An antibody Fv against YhbY

We begin with an antibody Fv that sits across helices and strands of YhbY, a bacterial RNA-binding protein involved in ribosome assembly. Nothing here is measured: every structure and every effect on binding is a model's prediction.

The target: MAMTALTGKQRRYLRGLGNELTPVVMIGRNGLSGTVLRTLADAFNNAELVKVKLQDGFDGVRYDVAEELAQNVSAQLVHVLGKTILLYRRHLEKPKIILP

The starting design: VH: QVQLVQSGAEVKKPGASVKVSCKGSGYTFTDYDMHWVRQAPGQRLEWIGEIDPSLGITYYNQKFKGRVTLTVDISASTAYMELSSLRSEDTAVYYCARDDDDENLNYYLDVWGQGTLVTVSS VL: DVVMTQSPLSLPVTPGEPASISCRSSQSLVLKSGKIMLNWYLQKPGQSPQLLIYGASNRFSGVPDRFSGSGSGTDFTLKISRVEAEDVGVYYCMQDYSIPDTFGQGTKVEIK

Backbone model:
Amino acid sequence: MAMTALTGKQRRYLRGLGNELTPVVMIGRNGLSGTVLRTLADAFNNAELVKVKLQDGFDGVRYDVAEELAQNVSAQLVHVLGKTILLYRRHLEKPKIILP
Amino acid sequence: QVQLVQSGAEVKKPGASVKVSCKGSGYTFTDYDMHWVRQAPGQRLEWIGEIDPSLGITYYNQKFKGRVTLTVDISASTAYMELSSLRSEDTAVYYCARDDDDENLNYYLDVWGQGTLVTVSS
Amino acid sequence: DVVMTQSPLSLPVTPGEPASISCRSSQSLVLKSGKIMLNWYLQKPGQSPQLLIYGASNRFSGVPDRFSGSGSGTDFTLKISRVEAEDVGVYYCMQDYSIPDTFGQGTKVEIK
């Protein structure tokens, strides 16, 4: 699992790209599920940067969920803001984001 | 040099509102979340909420929900905290603080504004 | 809310001697990854808070090495190996494990 850690500069760059993203994955009262993971994996089929929202009923630890999401879909954690999580996964075949 | 400079002291009557500004300089304003924290005289620090300046997404301490609004003006690199329906117990120094992290995603408030005294008295 | 409890609340010290401040949380602050969501701040007289320690034990840039943090779970300690006059002020522990972020009562360190 040799994913290179993102530098601070790279994370700030990715946050900038993510400003306009609408969350496409929602995590609610039931927490992390197979359905959530499949939705997230599918979102990465067409994007390298994906935003997840923790809904009002979420009662877990946001940082644990963020790291767990990243691990389960082989993505890198970019940013956690309150209940919003930004994840990055480079396309091996068709990369579109050029990291600085 | 990274700096957060807040607006001046305010005196308000109960029931009024106050809006405190926090201007950031020396860094890219939208790259860092902004927190607001207050300290009543002789009391502990109390977290009010946080805002992502790029999207305007906010999270509030439930104690203040309904009375506090956090906003930003990106073009002015300025965050605002507005507190309404003021009570005498809202008398405090209000601080803004920038949220930063290291490469291992350890989070901390690395730069604080100088503080804004808000006095609520009849 | 996570309750943070500091002791002592007042700590008079003789310059050059060590100081130790305890912070206890009402629940564990340790993430599954092992990261510890506990920071220490110093508020010098008339100033805004400044960061000293993050992640329970990581010294922030520019903080003298006489400051050290330790602990895990619910029990944390800040130590000053040899107190200097510039170290006077109120020390706060803070958790950001869960919303809302919360602070301890503060420990006032002063020269006796």

Numbering runs sequentially along each chain. Residues marked heavy or light are the antibody's, and all others are the target's. The first and third heavy loops meet a basic patch of Arg11, Arg12 and Arg15, while the second covers Leu81 and Gly82. The light loops gather around Val61 to Asp64. Each step starts from the best design so far, the parent.

1. Heavy Leu105Gly removes a third-loop side chain that rests against Arg11 and Leu77. The replacement is a predicted loss for binding, and the parent stays. Glycine makes no lasting contact, so the leucine probably contributes by covering Leu77 and the nonpolar stem of Arg11.

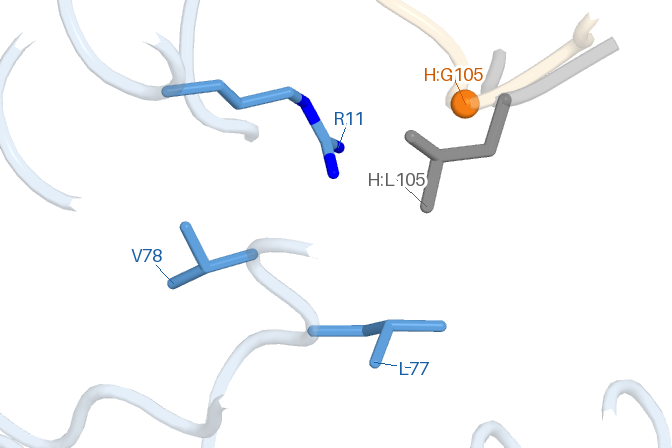
Heavy Leu105Gly beside Arg11 and Leu77, with the old side chain gray, the new residue orange and target residues blue. In every panel, a dashed line is a polar contact in that particular model; the description keeps to bonds found in a majority of the models.

2. Next come heavy Tyr107Asn, light Leu31Lys and light Tyr97Glu. The first two original residues lie against Tyr63, the leucine also meets Asp64, and the third covers Val61. Introducing these replacements sharply decreases predicted affinity, and they are dropped. The model cannot place this antibody reliably. Losing three large packing groups may be responsible, but we cannot separate their effects.

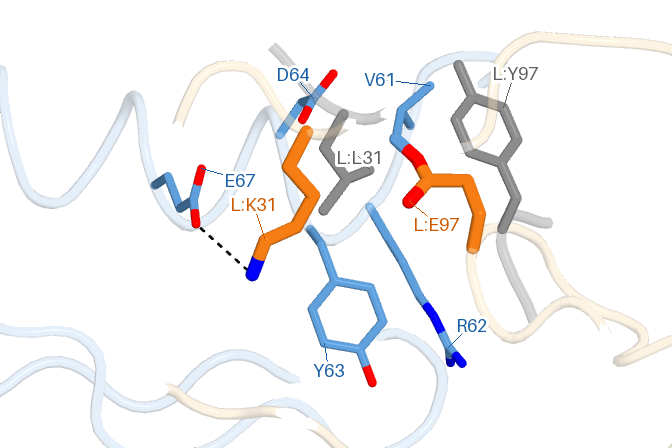
Light Leu31Lys and Tyr97Glu with target Val61, Tyr63 and Asp64.

3. Heavy Ile57Val, light Met37Arg and light Ile99Leu change residues touching, respectively, Leu81, Tyr63, and the pair Arg62 and Gly82. Modelled binding improves greatly, and this becomes the parent. The valine and leucine keep those contacts, while the arginine only grazes Tyr63. Light Asp96 and light Tyr97 gain backbone hydrogen bonds to Arg62, although the first light loop loses some contact with Asp64 and Glu67. The third light loop may sit better, but no single replacement can take the credit.

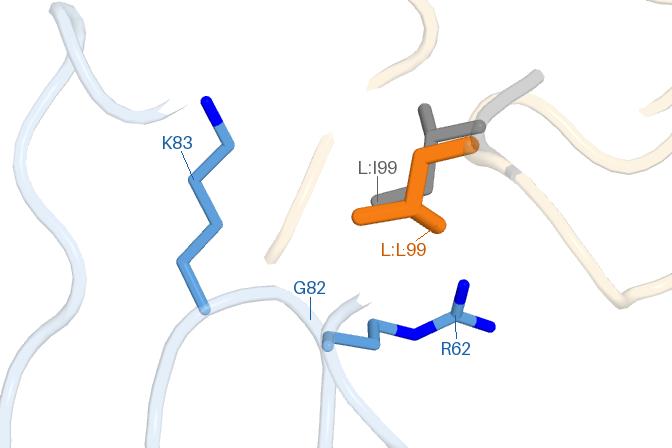
Light Ile99Leu with target Arg62, Gly82 and Lys83.

4. Heavy Asp52Asn neutralizes a second-loop residue that lies on Leu81 and, in this parent, forms a salt bridge with Arg15. The computed interaction loses strength, so the parent stands. Asparagine still touches Leu81 and hydrogen-bonds to Asn19, while heavy Val57 leaves Leu81. Perhaps giving up the charge without freeing any space is a poor trade.

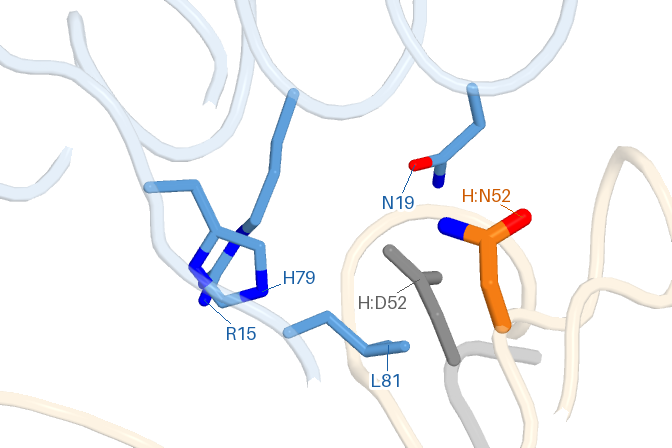
Heavy Asp52Asn with target Arg15, Asn19 and Leu81.

5. Heavy Asp101Val replaces a third-loop acid that makes a backbone hydrogen bond to Arg12. It is expected to weaken binding and is set aside. Valine merely brushes Arg11, and heavy Asp102 and heavy Glu103 lose their backbone bonds to that arginine. A branched, nonpolar residue probably unsettles the loop against this basic helix.

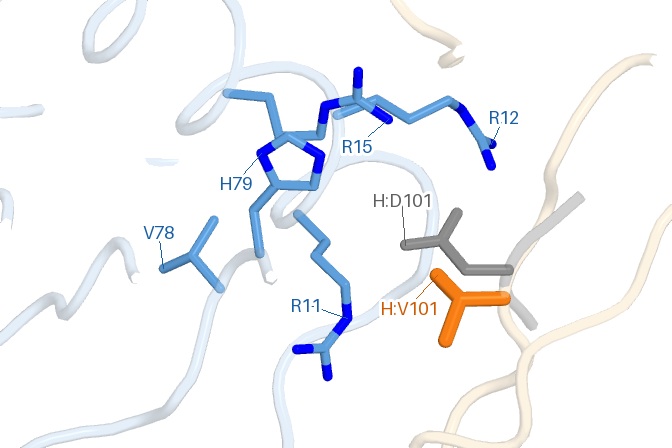
Heavy Asp101Val with target Arg11, Arg12 and Arg15.

6. Heavy Asp52Ser shortens the residue that pairs with Arg15 and touches Leu81. This is a predicted gain for binding, and we carry it forward. Serine keeps Leu81 without the salt bridge, so that bridge appears dispensable. Heavy Leu55 gains a backbone bond to Lys51, heavy Tyr107 meets His79, and light Arg37 settles against Tyr63. The smaller side chain may let the antibody seat more closely.

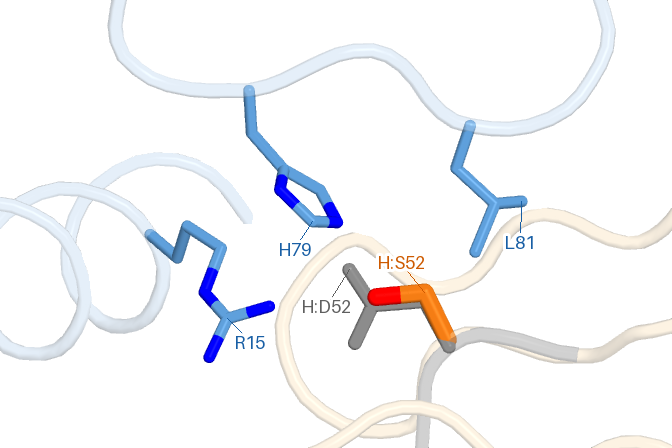
Heavy Asp52Ser with target Arg15, His79 and Leu81.

7. This step combines heavy Leu105Asp, at Arg11 and Leu77; light Tyr97Leu, at Val61 and Arg62; and light Leu99Ile, at Arg62 and Gly82. Introducing them greatly decreases computed affinity, and the parent stays. Both light positions keep their packing, but light Leu97 lacks the backbone bond to Arg62. The aspartate finds no stable partner, and its loop loses backbone bonds to Arg11. Losing heavy Leu105 plausibly contributes, as in step 1.

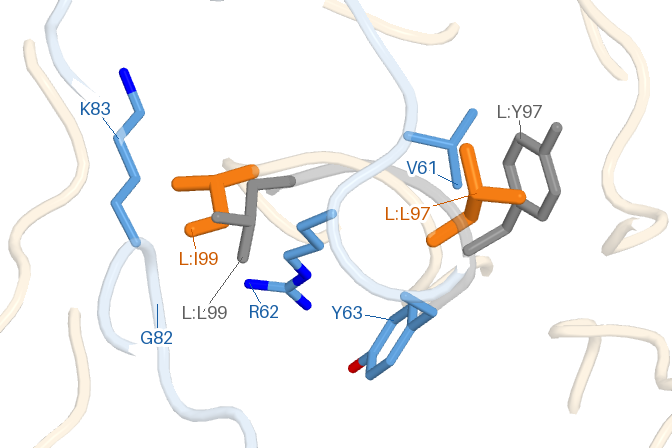
Light Leu99Ile and Tyr97Leu with target Val61, Arg62 and Gly82.

8. Light Ser33Tyr enlarges a first-loop residue that only skims Asp64. Predicted binding holds about level, and the serine stays. Tyrosine lies against Glu67 and Gln71 and hydrogen-bonds to the latter. Such contacts at the rim may do little more than replace contacts with water.

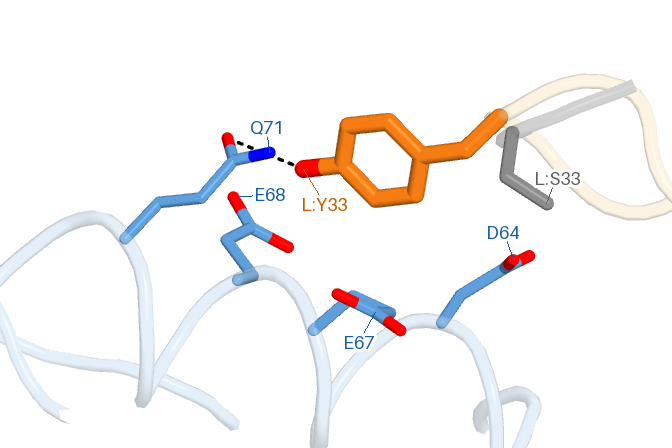
Light Ser33Tyr with target Asp64, Glu67 and Gln71.

9. Now take heavy Tyr59Ile, over Gly82 and Lys83; light Arg37Asn, against Tyr63; and light Leu99Tyr, against Arg62 and Gly82. The modelled interaction loses much of the parent's strength, and none is kept. Isoleucine misses Lys83, and asparagine scarcely reaches Tyr63. The new tyrosine hydrogen-bonds to Arg62 and the Gly82 backbone, while heavy Glu50 loses its own bond to Gly82. The new bonds apparently fail to offset the losses, though the blame cannot be divided.

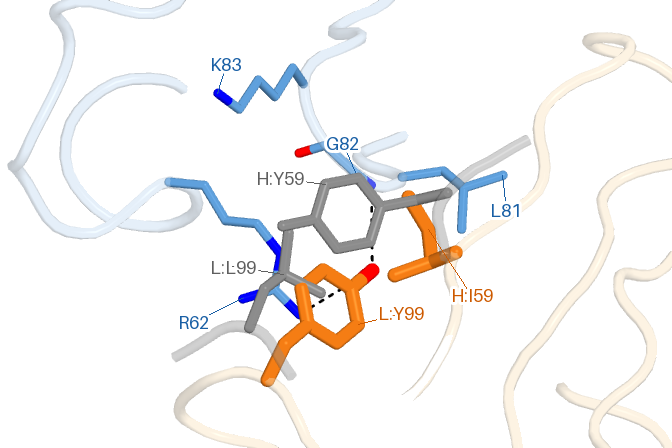
Light Leu99Tyr and heavy Tyr59Ile with target Arg62, Gly82 and Lys83.

10. Heavy Asp31Gln, heavy Ile51Trp and light Asp96Val arrive together. Heavy Asp31 has a salt bridge to Arg12 and a backbone bond to Arg15, heavy Ile51 grazes Leu81, and light Asp96 has a backbone bond to Arg62. The set is expected to weaken binding greatly and is discarded. Glutamine keeps only packing against Arg12, tryptophan has no settled contact, and valine just brushes Tyr63. Heavy Val57 also leaves Leu81 and Thr84, so distortion of the second heavy loop may add to the lost polar bonds.

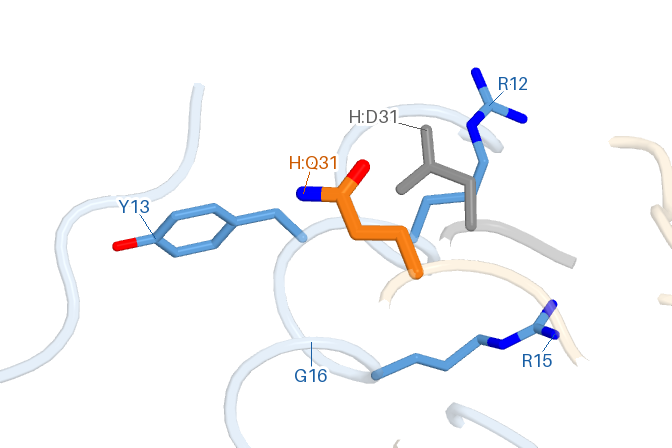
Heavy Asp31Gln with target Arg12 and Arg15.

11. Light Leu99Asp puts an acid where leucine rests against Arg62 and Gly82. It is a large predicted loss for binding, so leucine stays. Aspartate forms a salt bridge with Arg62, but the packing disappears, as does the bond from heavy Glu50 to Gly82. Stripping water from a charge is costly, and this spot seems to need nonpolar bulk despite the nearby arginine.

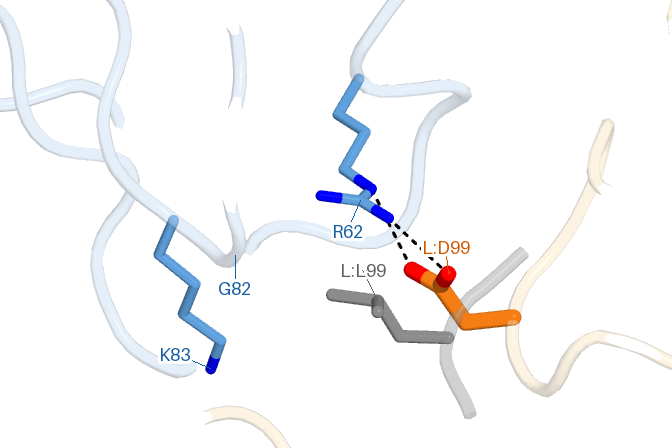
Light Leu99Asp with target Arg62, Gly82 and Lys83.

12. Heavy Asp31Met changes the residue that pairs with Arg12 and makes a backbone bond to Arg15. Introducing it leaves predicted affinity essentially unchanged, and the parent stands. Methionine keeps the packing on Arg12 and the backbone bond. The salt bridge goes, but heavy Tyr32 now hydrogen-bonds to Arg12 and heavy Asp101 pairs with Arg15, which may compensate.

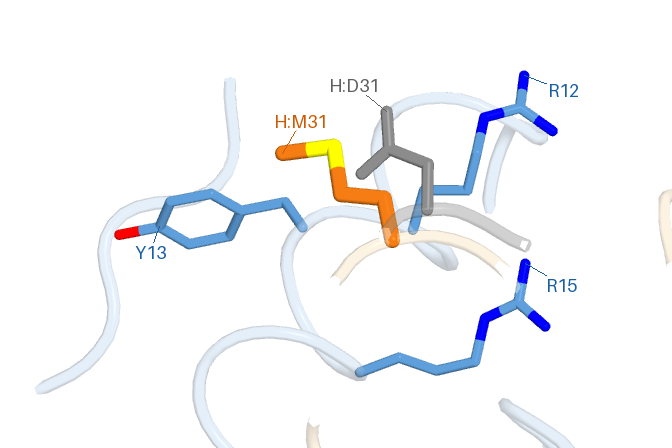
Heavy Asp31Met with target Arg12, Tyr13 and Arg15.

13. Heavy Ser54Gly trims a second-loop residue that touches Arg15 and bonds through its backbone to Asn19. Computed binding improves, giving us a new parent. Glycine retains a backbone bond to Asn19 and adds nothing, so the contacts do not explain the gain. Its backbone freedom may ease the turn of the loop.

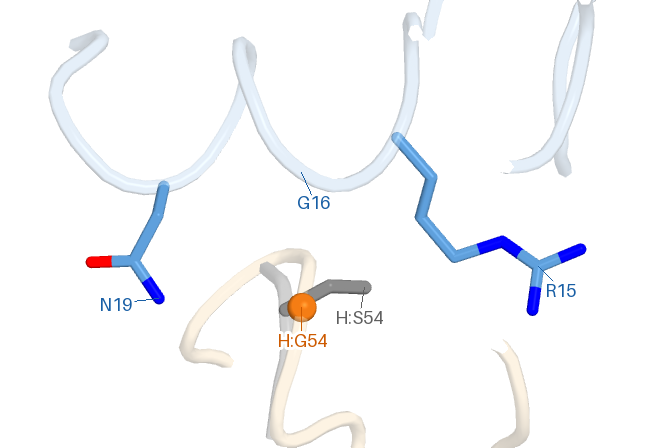
Heavy Ser54Gly with target Arg15, Gly16 and Asn19.

14. Here we have heavy Val57Ile, on Leu81 and Thr84; heavy Glu103Leu, at Gly8 and Arg11; and light Leu99Asp, on Arg62 and Gly82. The predicted interaction is far weaker than the parent's, and the variant is dropped. Isoleucine keeps only Leu81, the new leucine hardly meets Arg11, and aspartate again trades packing for a salt bridge. Step 11 suggests that the aspartate alone could account for this, leaving the other two unjudged.

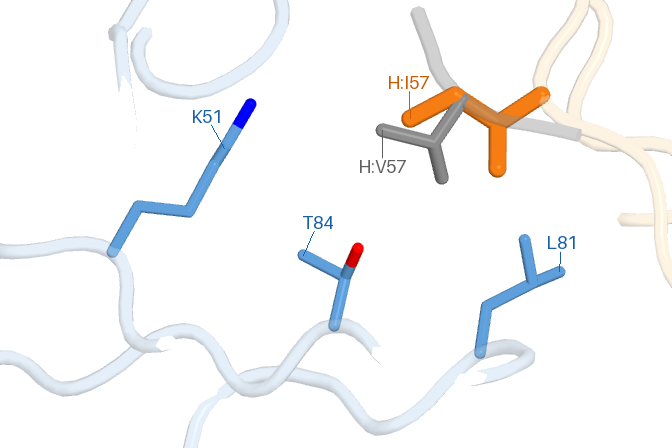
Heavy Val57Ile with target Lys51, Leu81 and Thr84.

15. Heavy Leu55Met alters a second-loop residue nestled against Gly18, Lys51 and Leu86. It is expected to leave binding about as is, and is not adopted. Methionine keeps Leu86 and the backbone bond to Lys51, shifting its other contacts to Arg15, His79 and Thr84. One nonpolar fit seems about as good as the other.

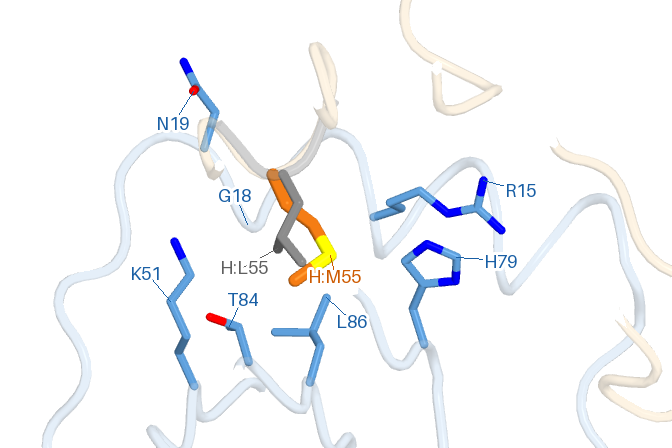
Heavy Leu55Met with target Arg15, Lys51, His79 and Leu86.

16. Heavy Tyr32Pro removes a first-loop aromatic ring that leans on Arg12. The replacement is roughly binding-neutral in the model, and the parent stays. Proline has no persistent contact, while Arg15 switches its salt bridge from heavy Asp33 to heavy Asp101. The ring may contribute little, or the rearrangement may cover its loss.

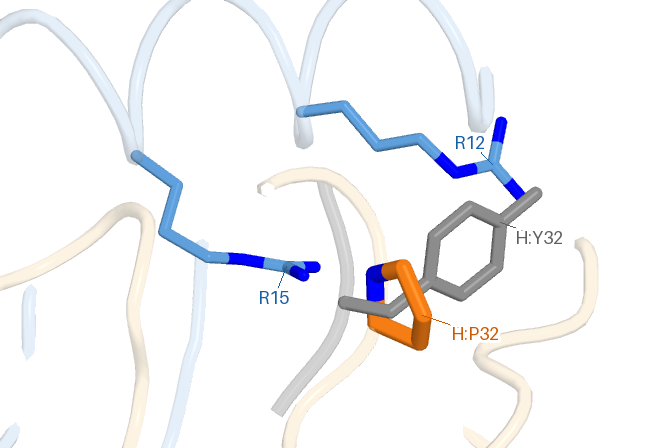
Heavy Tyr32Pro with target Arg12 and Arg15.

The best design overall comes from step 13 and is predicted to bind far better than the start, with a confidently modelled interface. It carries heavy Asp52Ser, Ser54Gly and Ile57Val, and light Met37Arg and Ile99Leu.

The final design: VH: QVQLVQSGAEVKKPGASVKVSCKGSGYTFTDYDMHWVRQAPGQRLEWIGEISPGLGVTYYNQKFKGRVTLTVDISASTAYMELSSLRSEDTAVYYCARDDDDENLNYYLDVWGQGTLVTVSS VL: DVVMTQSPLSLPVTPGEPASISCRSSQSLVLKSGKIRLNWYLQKPGQSPQLLIYGASNRFSGVPDRFSGSGSGTDFTLKISRVEAEDVGVYYCMQDYSLPDTFGQGTKVEIK

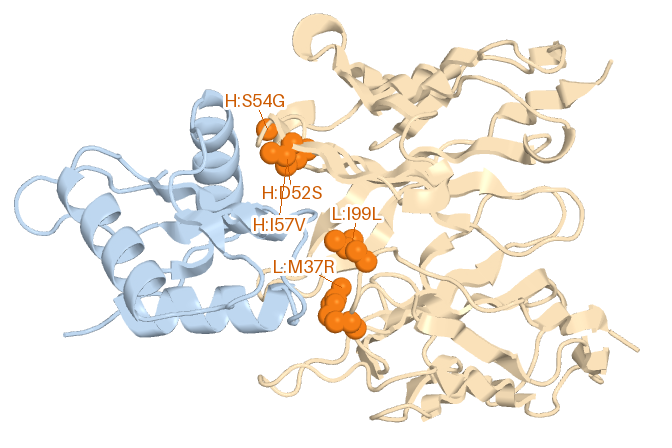
The whole final complex, with the target pale blue, the antibody pale orange and side chains that differ from the start as orange spheres.

So what does YhbY want from a binder? The predictions favor nonpolar packing beside its arginines: light Leu99 against Arg62 and Gly82, and heavy Leu105 against Arg11 and Leu77. They favor aspartate over valine at heavy 101, facing the basic helix. In the second heavy loop they favor small residues, serine at 52 and glycine at 54, with either leucine or methionine at 55. Heavy Val57, Tyr59 and Tyr107, along with light Leu31, Arg37 and Tyr97, cover the surfaces around the target's Leu81 and Tyr63, although their support comes only from combined replacements.

Heavy 31, heavy 32 and light 33 tolerate the single replacements tried, without a predicted gain. The predictions argue against stripping heavy 105 of its side chain, placing asparagine at heavy 52 and, especially, putting an acid at light 99, where a new salt bridge does not appear to repay the lost packing.